Scientist: The target is the probable endolytic peptidoglycan transglycosylase RlpA from Myxococcia.

Target sequence: MTARRSRPLGRVALAVLLGAVAACSHAPRHAPDESPRRPSAEAPAASGEVGLASFYGKRFHGRRTASGARYDMNAMTCAHPRAPFGARLKVTDLENGRSVVVTVNDRGPFKRGRVVDLSRAAARKLGMIERGLARVRVERAD

Starting minibinder: QFDISYEDFVKLAKKALENLSKEEMIELLRKMKKGEGKASPYTTMFMHYMLAEVLDDEEIDEFLE

Backbone model:
């Protein structure tokens, strides 16, 4: 007997996969709160947000980001979970003291403990390529 | 332009995947990779979420190859 639970719960995944939350979209009619200066994006505290930085793998070059722009490994950009697209962030490596300024054009990272994903150019300038991960402070620079 | 919060997105993505095996997630990733040229921003984010959930950094590079 095939249990109903053996049927994949792919309806939500299918809706996300097709980019058509519309198949499920009759449910959420309320727009997310779109206030441009959203206070619930409780800005990183005045001292900034601390966590791990990583950087995009080379194979991401040319692929779409969440902003709709394509990722350019040579541009000074980053992914951030909440900062608005176009925001400028100062990322400081807490081990070597170097800083870079990057523009947000993507969402993520999604791996635990990571607070920003840097373009390869930004990671190189920060001096973190060989380490792969860097402990950083992230603050608004604009 | 972006309608859903990061937190709400993660909540929905976790729900979508909660009953899928790793094999099913990889197969879904293969389908999403084929369509990525015309994917919406939400589909792009979901693919990237799944890559991070299922694969380590080296495996992601191999998958995107």
């Amino acid at each position: 007997m095939t249990a109903r639970r053996s049927r994949p719960l792919g309806r939500v995944a299918l809706a996300v996969l097709l980019g058509a939350v519309a198949a499920c979209s009759h449910a959420p009619r309320h727009a997310p709160d779109e206030s441009p200066r959203r206070p619930s994006a409780e800005a990183p505290a005045a001292s900034g947000e601390v966590g791990l930085a990583s950087f995009y793998g080379k194979r991401f070059h040319g692929r779409r980001t969440a902003s709709g722009a394509r990722y350019d490994m040579n541009a000074m950009t980053c992914a951030h979970p909440r900062a608005p697209f176009g925001a400028r962030l100062k990322v400081t490596d807490l081990e070597n003291g170097r800083s870079v300024v990057v523009t947000v054009n993507d969402r993520g990272p999604f791996k635990r403990g990571r607070v920003v994903d840097l373009s390869r150019a930004a990671a190189r300038k920060l001096g973190m390529i060989e380490r792969g991960l860097a402990r950083v402070r992230v603050e608004r620079a604009d | 332009q972006f309608d859903i919060s990061y937190e709400d997105f993660v909540k929905l993505a976790k729900k979508a995947l909660e009953n899928l095996s790793k094999e099913e997630m990889i197969e879904l990733l293969r389908k999403m990779k084929k369509g990525e040229g015309k994917a919406s921003p939400y589909t792009t984010m979901f693919m990237h979420y799944m890559l991070a959930e299922v694969l380590d950094d080296e495996e992601i590079d191999e998958f995107l190859e």

All structures and binding changes here are predicted, not measured.

The first round is E36Q/G37R/T43M. What happens?

Colleague: In a binder loop, Glu36 forms a salt bridge with target Arg63, and Gly37 hydrogen-bonds through its backbone to target Arg64. Thr43, in helix 3, grazes target Leu18. The variant is predicted to bind far more weakly, with no reliable placement. Removing an acid and adding a base beside two arginines may be responsible, though no substitution is isolated.

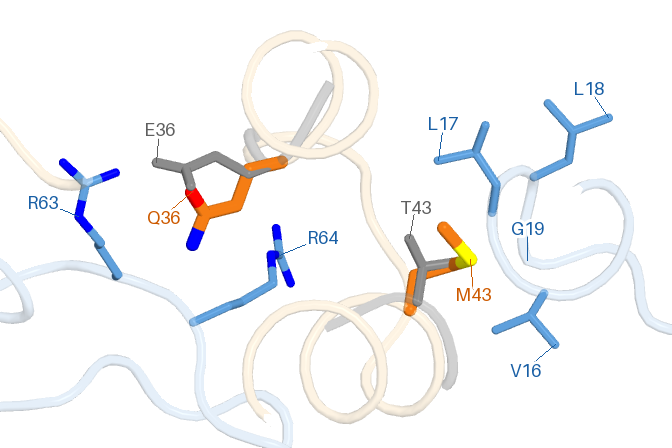
T43M and E36Q overlaid on the baseline pose near target Leu18, Arg63 and Arg64, with old side chains gray, new ones orange and target residues blue. These views use one predicted model apiece and draw its polar contacts as dashes; the description keeps to bonds found in a majority of the models.

Scientist: What about D3Q/A39T/L55I?

Colleague: All sit in binder loops. Asp3 and Ala39 brush target Pro32 and Arg64 respectively, and Leu55 makes a backbone hydrogen bond to target Lys111. Predicted binding is much weaker, and the pose is uncertain. Threonine and isoleucine branch close to the backbone, which might strain these loops.

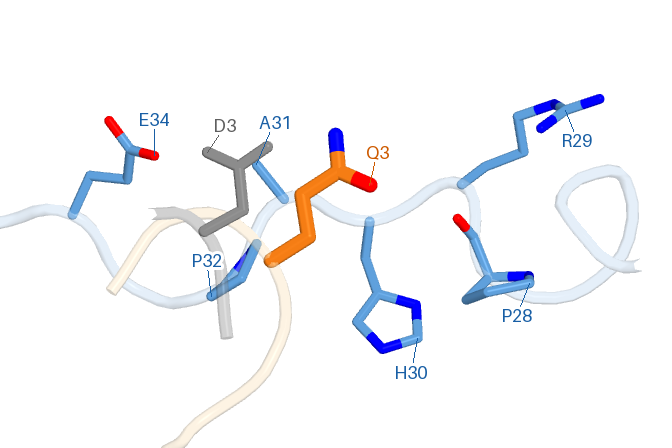
D3Q overlaid on the baseline pose near target Ala31 and Pro32.

Scientist: And K33I alone?

Colleague: Binder Lys33, in helix 2, has no lasting contact with the target. This variant is predicted to bind far more weakly and cannot be placed with confidence. The contacts offer no explanation.

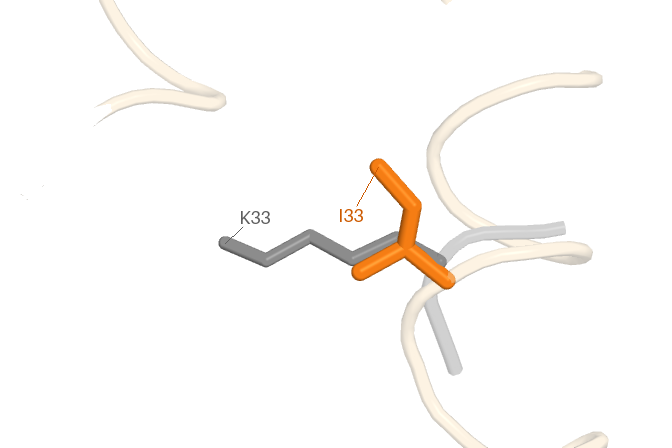
K33I overlaid on the baseline pose, with no target residue close enough to draw.

Scientist: How does Y6F/G37E/L51M fare?

Colleague: Tyr6, in binder helix 1, rests against target Pro81, Arg82 and Phe110 and hydrogen-bonds to the Pro109 backbone. Binder Gly37 has its bond to Arg64, and Leu51, in helix 3, lies against target Phe60. The combination is predicted to bind far more tightly and becomes the baseline.

Phe6 loses the hydrogen bond and the Arg82 contact but packs against target Pro81, Gly108 and Phe110. Met51 stays on Phe60. Glu37 keeps the backbone bond and adds a salt bridge to target Arg70. That charge pairing is a plausible source of the gain, but the three share the credit.

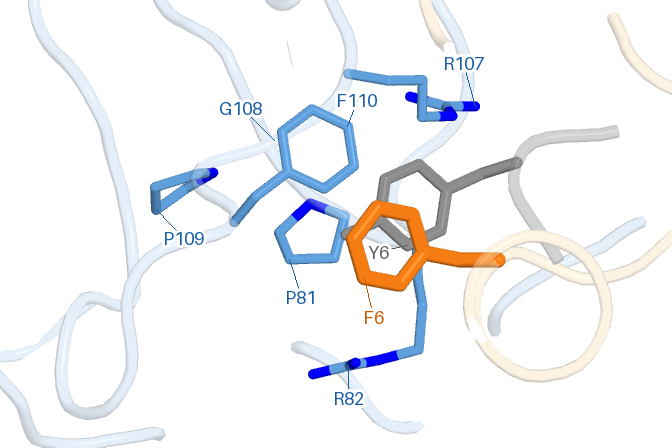
Y6F beside target Pro81, Arg82, Gly108, Pro109 and Phe110.

Scientist: What does E65P do?

Colleague: Glu65, at the binder's C-terminus, lies against target Arg59 and forms a salt bridge with it. With proline, the design is predicted to bind much more weakly, and no dependable pose emerges. Losing the side-chain charge is a likely cause.

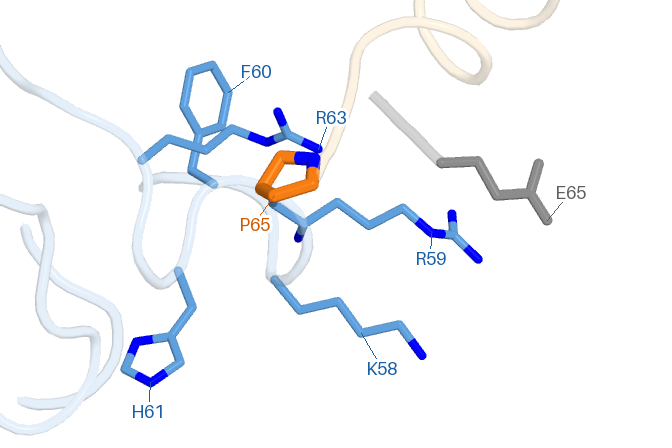
E65P overlaid on the baseline pose near target Arg59 and Arg63.

Scientist: Next is Q1Y/E36K/Y49F.

Colleague: The binder's N-terminal Gln1 skims target Phe85, Glu36 pairs with target Arg63, and Tyr49, in helix 3, leans on target Phe110. The prediction is far weaker binding, without a settled pose. Lys36 would face a like charge, though the other substitutions could contribute.

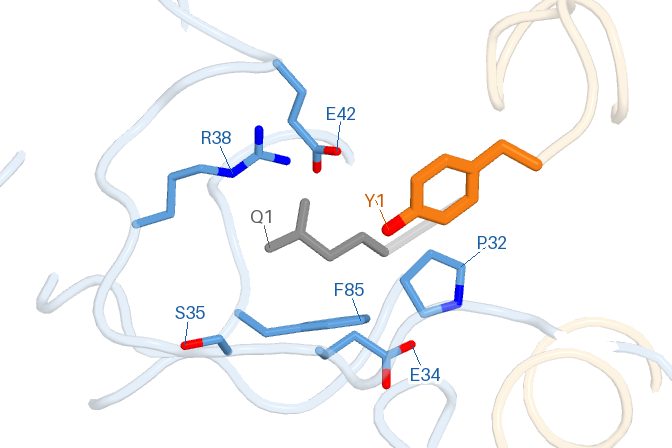
Q1Y overlaid on the baseline pose near target Pro32 and Phe85.

Scientist: And M32L?

Colleague: Met32, in binder helix 2, makes no consistent target contact. The variant is predicted to bind about as tightly, so the baseline stays. Leucine makes none either, and presumably one hydrophobic residue serves as well as the other.

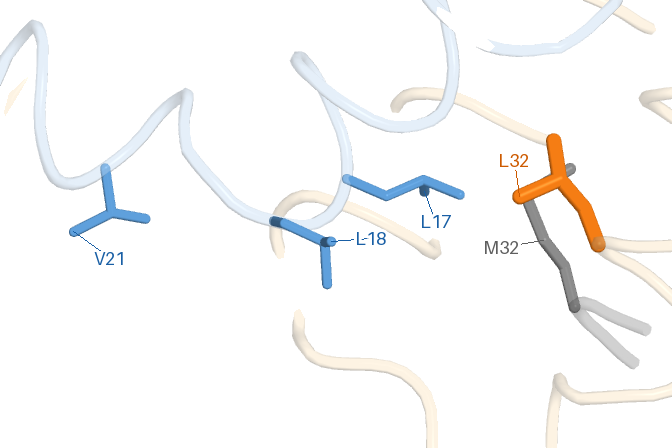
M32L with target Leu17, Leu18 and Val21.

Scientist: What comes of A16S/L20P/E37D?

Colleague: Ala16, in binder helix 1, touches target Leu17, and the binder's loop residue Leu20 has no regular partner. Glu37 holds target Arg64 and Arg70. Modelled binding is far weaker, with the placement unresolved. Serine adds polarity at a greasy contact, proline restricts the loop, and aspartate may be too short for Arg70. Any of these could matter.

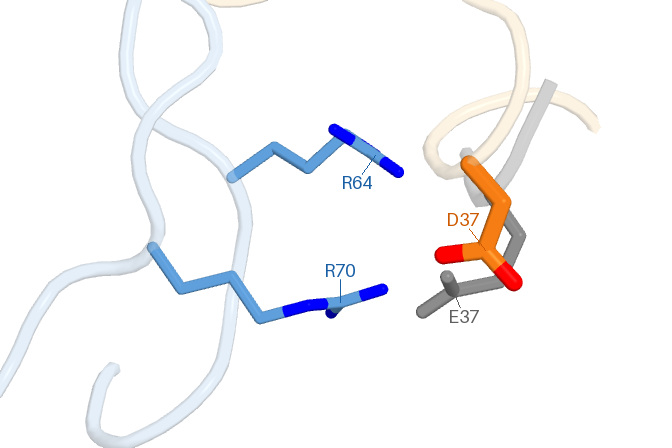
E37D overlaid on the baseline pose beside target Arg64 and Arg70.

Scientist: How about F6L?

Colleague: Binder Phe6 sits against target Pro81, Gly108 and Phe110. The leucine version is predicted to bind much more weakly and has no trustworthy pose. Tyrosine and phenylalanine both fit here, suggesting that a broad aromatic face matters beyond hydrophobicity alone.

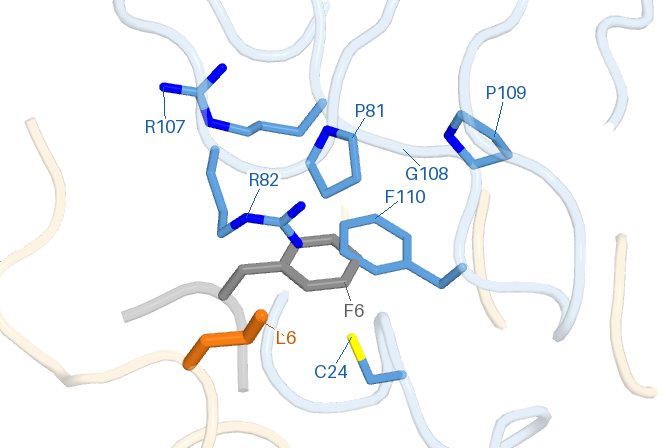
F6L among target Pro81, Gly108 and Phe110.

Scientist: And F46I?

Colleague: Phe46, in binder helix 3, contacts target Leu14 and Leu17. This design is predicted to bind more weakly. Ile46 keeps both contacts and adds target Leu18, while binder Ala13 settles against target Leu17 and binder Tyr42 hydrogen-bonds to target Ser25. Those additions don't explain the loss; perhaps isoleucine's branching suits the helix less well.

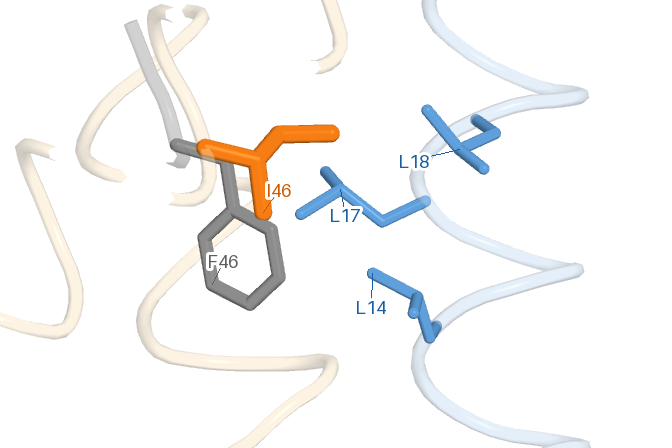
F46I beside target Leu14, Leu17 and Leu18.

Scientist: What about F9Y?

Colleague: Phe9, in binder helix 1, presses on target Phe110. With tyrosine, predicted binding is far weaker and the pose becomes doubtful. The added hydroxyl may land in nonpolar surroundings without a hydrogen-bond partner.

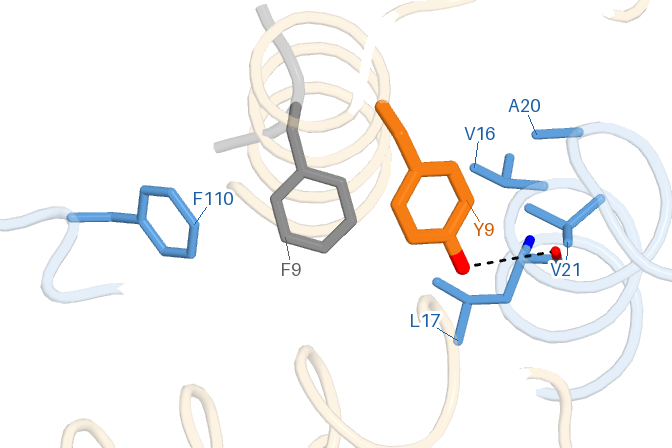
F9Y near target Val16, Leu17 and Phe110.

Scientist: Then A13D?

Colleague: The binder's Ala13, also in helix 1, lightly touches target Leu17. The variant is predicted to bind far more weakly, with no convincing arrangement of the chains. A charge is probably costly beside that hydrophobic target segment.

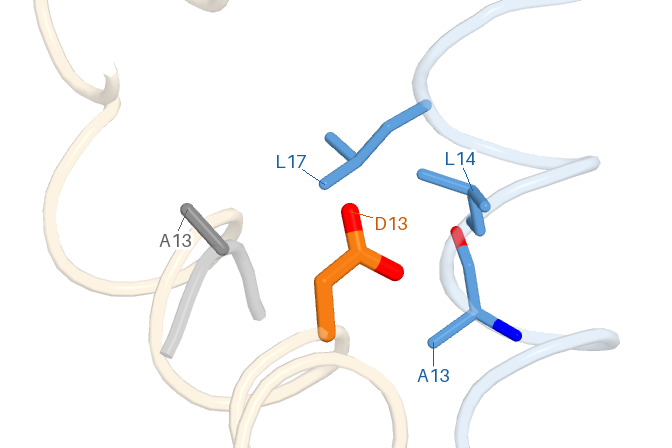
A13D overlaid on the baseline pose near target Ala13, Leu14 and Leu17.

Scientist: What does E65W give?

Colleague: Binder Glu65 still has its packing and salt bridge with target Arg59. Tryptophan gives much weaker predicted binding and an unreliable pose. An aromatic ring can stack on arginine, but this result and the proline one both suggest that the acid matters.

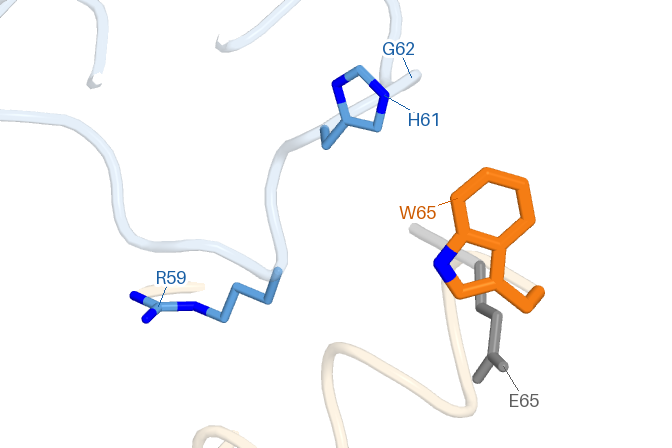
E65W near target Arg59, His61 and Gly62.

Scientist: And E7K/A16D/K38L?

Colleague: In binder helix 1, Glu7 forms a salt bridge with target Arg82 and Ala16 touches target Leu17. The loop residue Lys38 has no persistent contact. Together they are predicted to bind far more weakly, with no clear pose. Reversing the charge facing Arg82 and putting an acid against leucine are both plausible causes.

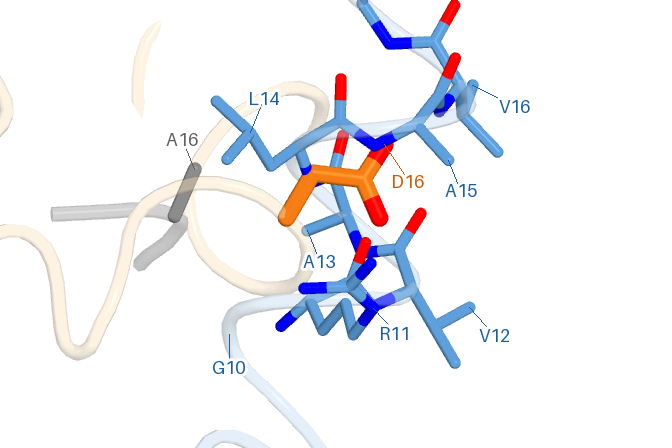
A16D overlaid on the baseline pose near target Ala13, Val16 and Leu17.

Scientist: How does T44I do?

Colleague: Thr44, in binder helix 3, only grazes target Arg64, Thr65 and Ala66. The variant is predicted to bind more tightly and is carried forward as the baseline. Ile44 packs against Arg64 and Thr65, the pose shifts, and binder Glu36 and Ala39 gain backbone hydrogen bonds to Arg64. The larger nonpolar side chain probably fills a loose spot and helps seat that loop against the target strand.

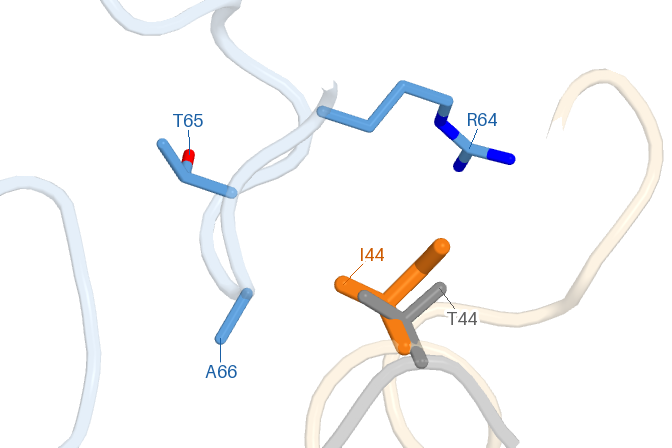
T44I beside target Arg64, Thr65 and Ala66.

Scientist: What about K33I/M50L/V54L?

Colleague: Binder Lys33 now lies near the like charge of target Arg63, while Met50 and Val54, in helix 3, have no stable target contacts. Predicted binding is essentially unchanged, and the baseline stands. Ile33 brushes Arg63 and neither leucine finds a partner. The pose shifts, letting binder Asp61 touch target Gly57 and hydrogen-bond to the Arg59 backbone.

Removing the repulsion brings no evident net benefit. K33I alone was far more damaging in the starting design, so its effect seems to depend on context.

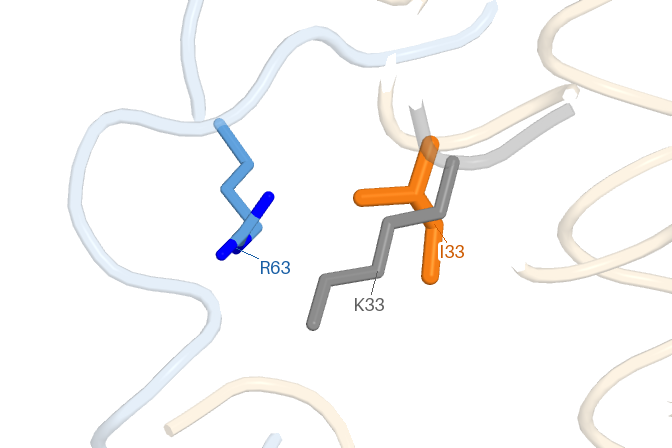
K33I beside target Arg63.

Scientist: And L55P?

Colleague: The backbone of binder Leu55 hydrogen-bonds to target Lys111. The proline variant is predicted to bind much more weakly, and its position on the target is uncertain. Proline lacks an amide hydrogen and constrains the loop, either of which could disrupt that bond.

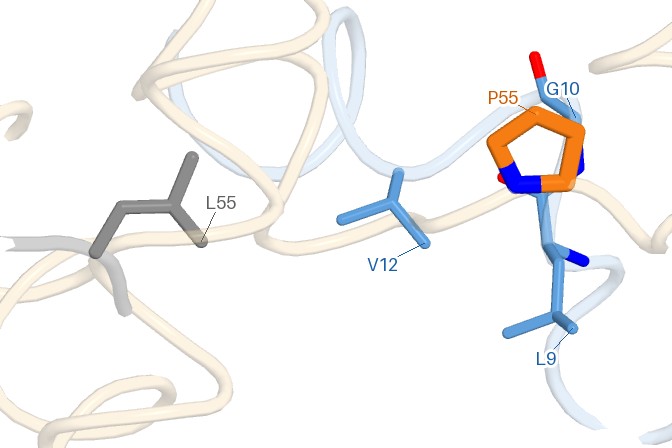
L55P overlaid on the baseline pose near target Leu9, Gly10 and Val12.

Scientist: What happens with F46M?

Colleague: In this baseline, binder Phe46 rests on target Ala13. Methionine leaves predicted binding about the same and isn't kept. The pose shifts, with Met46 on target Leu17 and binder Val10 reaching target Phe110. A flexible, unbranched side chain may adapt better than isoleucine, although the two start from different baselines.

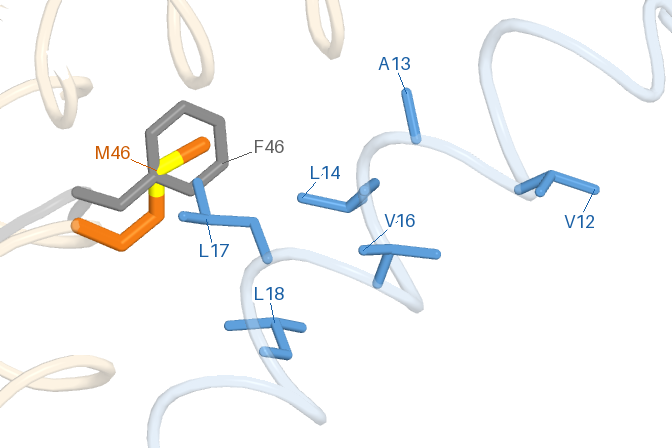
F46M near target Ala13, Val16 and Leu17.

Scientist: And H48L/A52S/V54L?

Colleague: All are in binder helix 3. His48 contacts target Phe60 and Phe110, Ala52 touches Phe110 and makes a backbone hydrogen bond to target Lys111, and Val54 has no steady partner. The design is predicted to bind far more weakly, with no credible pose. V54L appeared in a neutral round, so suspicion falls on losing the histidine ring or making position 52 polar.

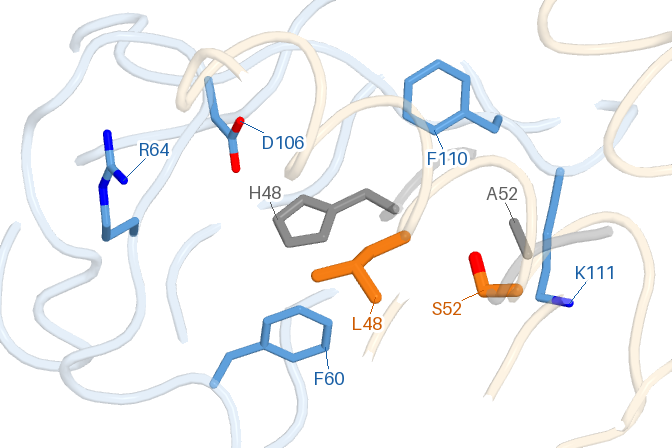
A52S and H48L overlaid on the baseline pose near target Phe60, Phe110 and Lys111.

Scientist: Which design comes out best overall?

Colleague: The one carrying Y6F/G37E/T44I/L51M. It is predicted to bind far more tightly than the start, with a confidently modelled interface.

Final sequence: QFDISFEDFVKLAKKALENLSKEEMIELLRKMKKGEEKASPYTIMFMHYMMAEVLDDEEIDEFLE

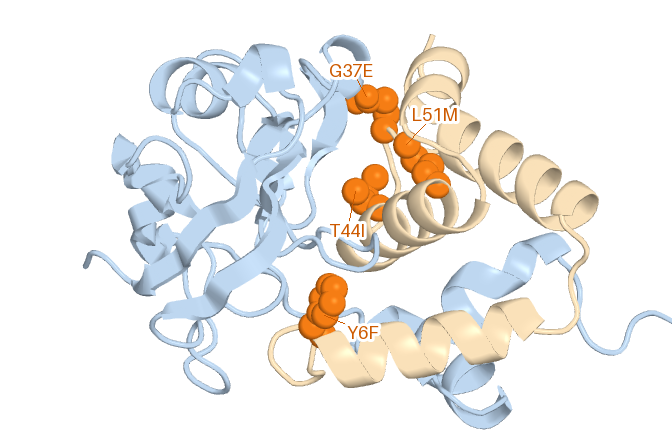
The final complex, with the target pale blue, the binder pale orange and side chains that differ from the start as orange spheres.

Scientist: So what does this target want from a binder?

Colleague: The predictions favor a hydrophobic center bordered by acids. Binder Phe6, Phe9, His48, Tyr49 and Ala52 surround target Phe110, while His48, Met51, Ile60 and Leu64 cover target Phe60. Position 6 seems to need an aromatic ring, and position 9 a ring without a hydroxyl. Isoleucine at 44 suits target Arg64 and Thr65, where backbone bonds from binder residues 36, 37 and 39 also anchor the loop.

Around the edge, binder Glu7, Glu36, Glu37, Asp57 and Glu65 pair with target Arg82, Arg63, Arg70, Arg114 and Arg59 respectively. The single-substitution evidence for these acids is limited to Glu65. Facing the target's hydrophobic helical segment, the predictions favor alanine at binder positions 13 and 16, and phenylalanine or methionine at 46.

They argue against removing or reversing those acids, placing charge against the hydrophobic segment, and putting proline at 55, whose backbone binds target Lys111. Many of the large losses come with uncertain poses, so they say more about which designs to avoid than about why.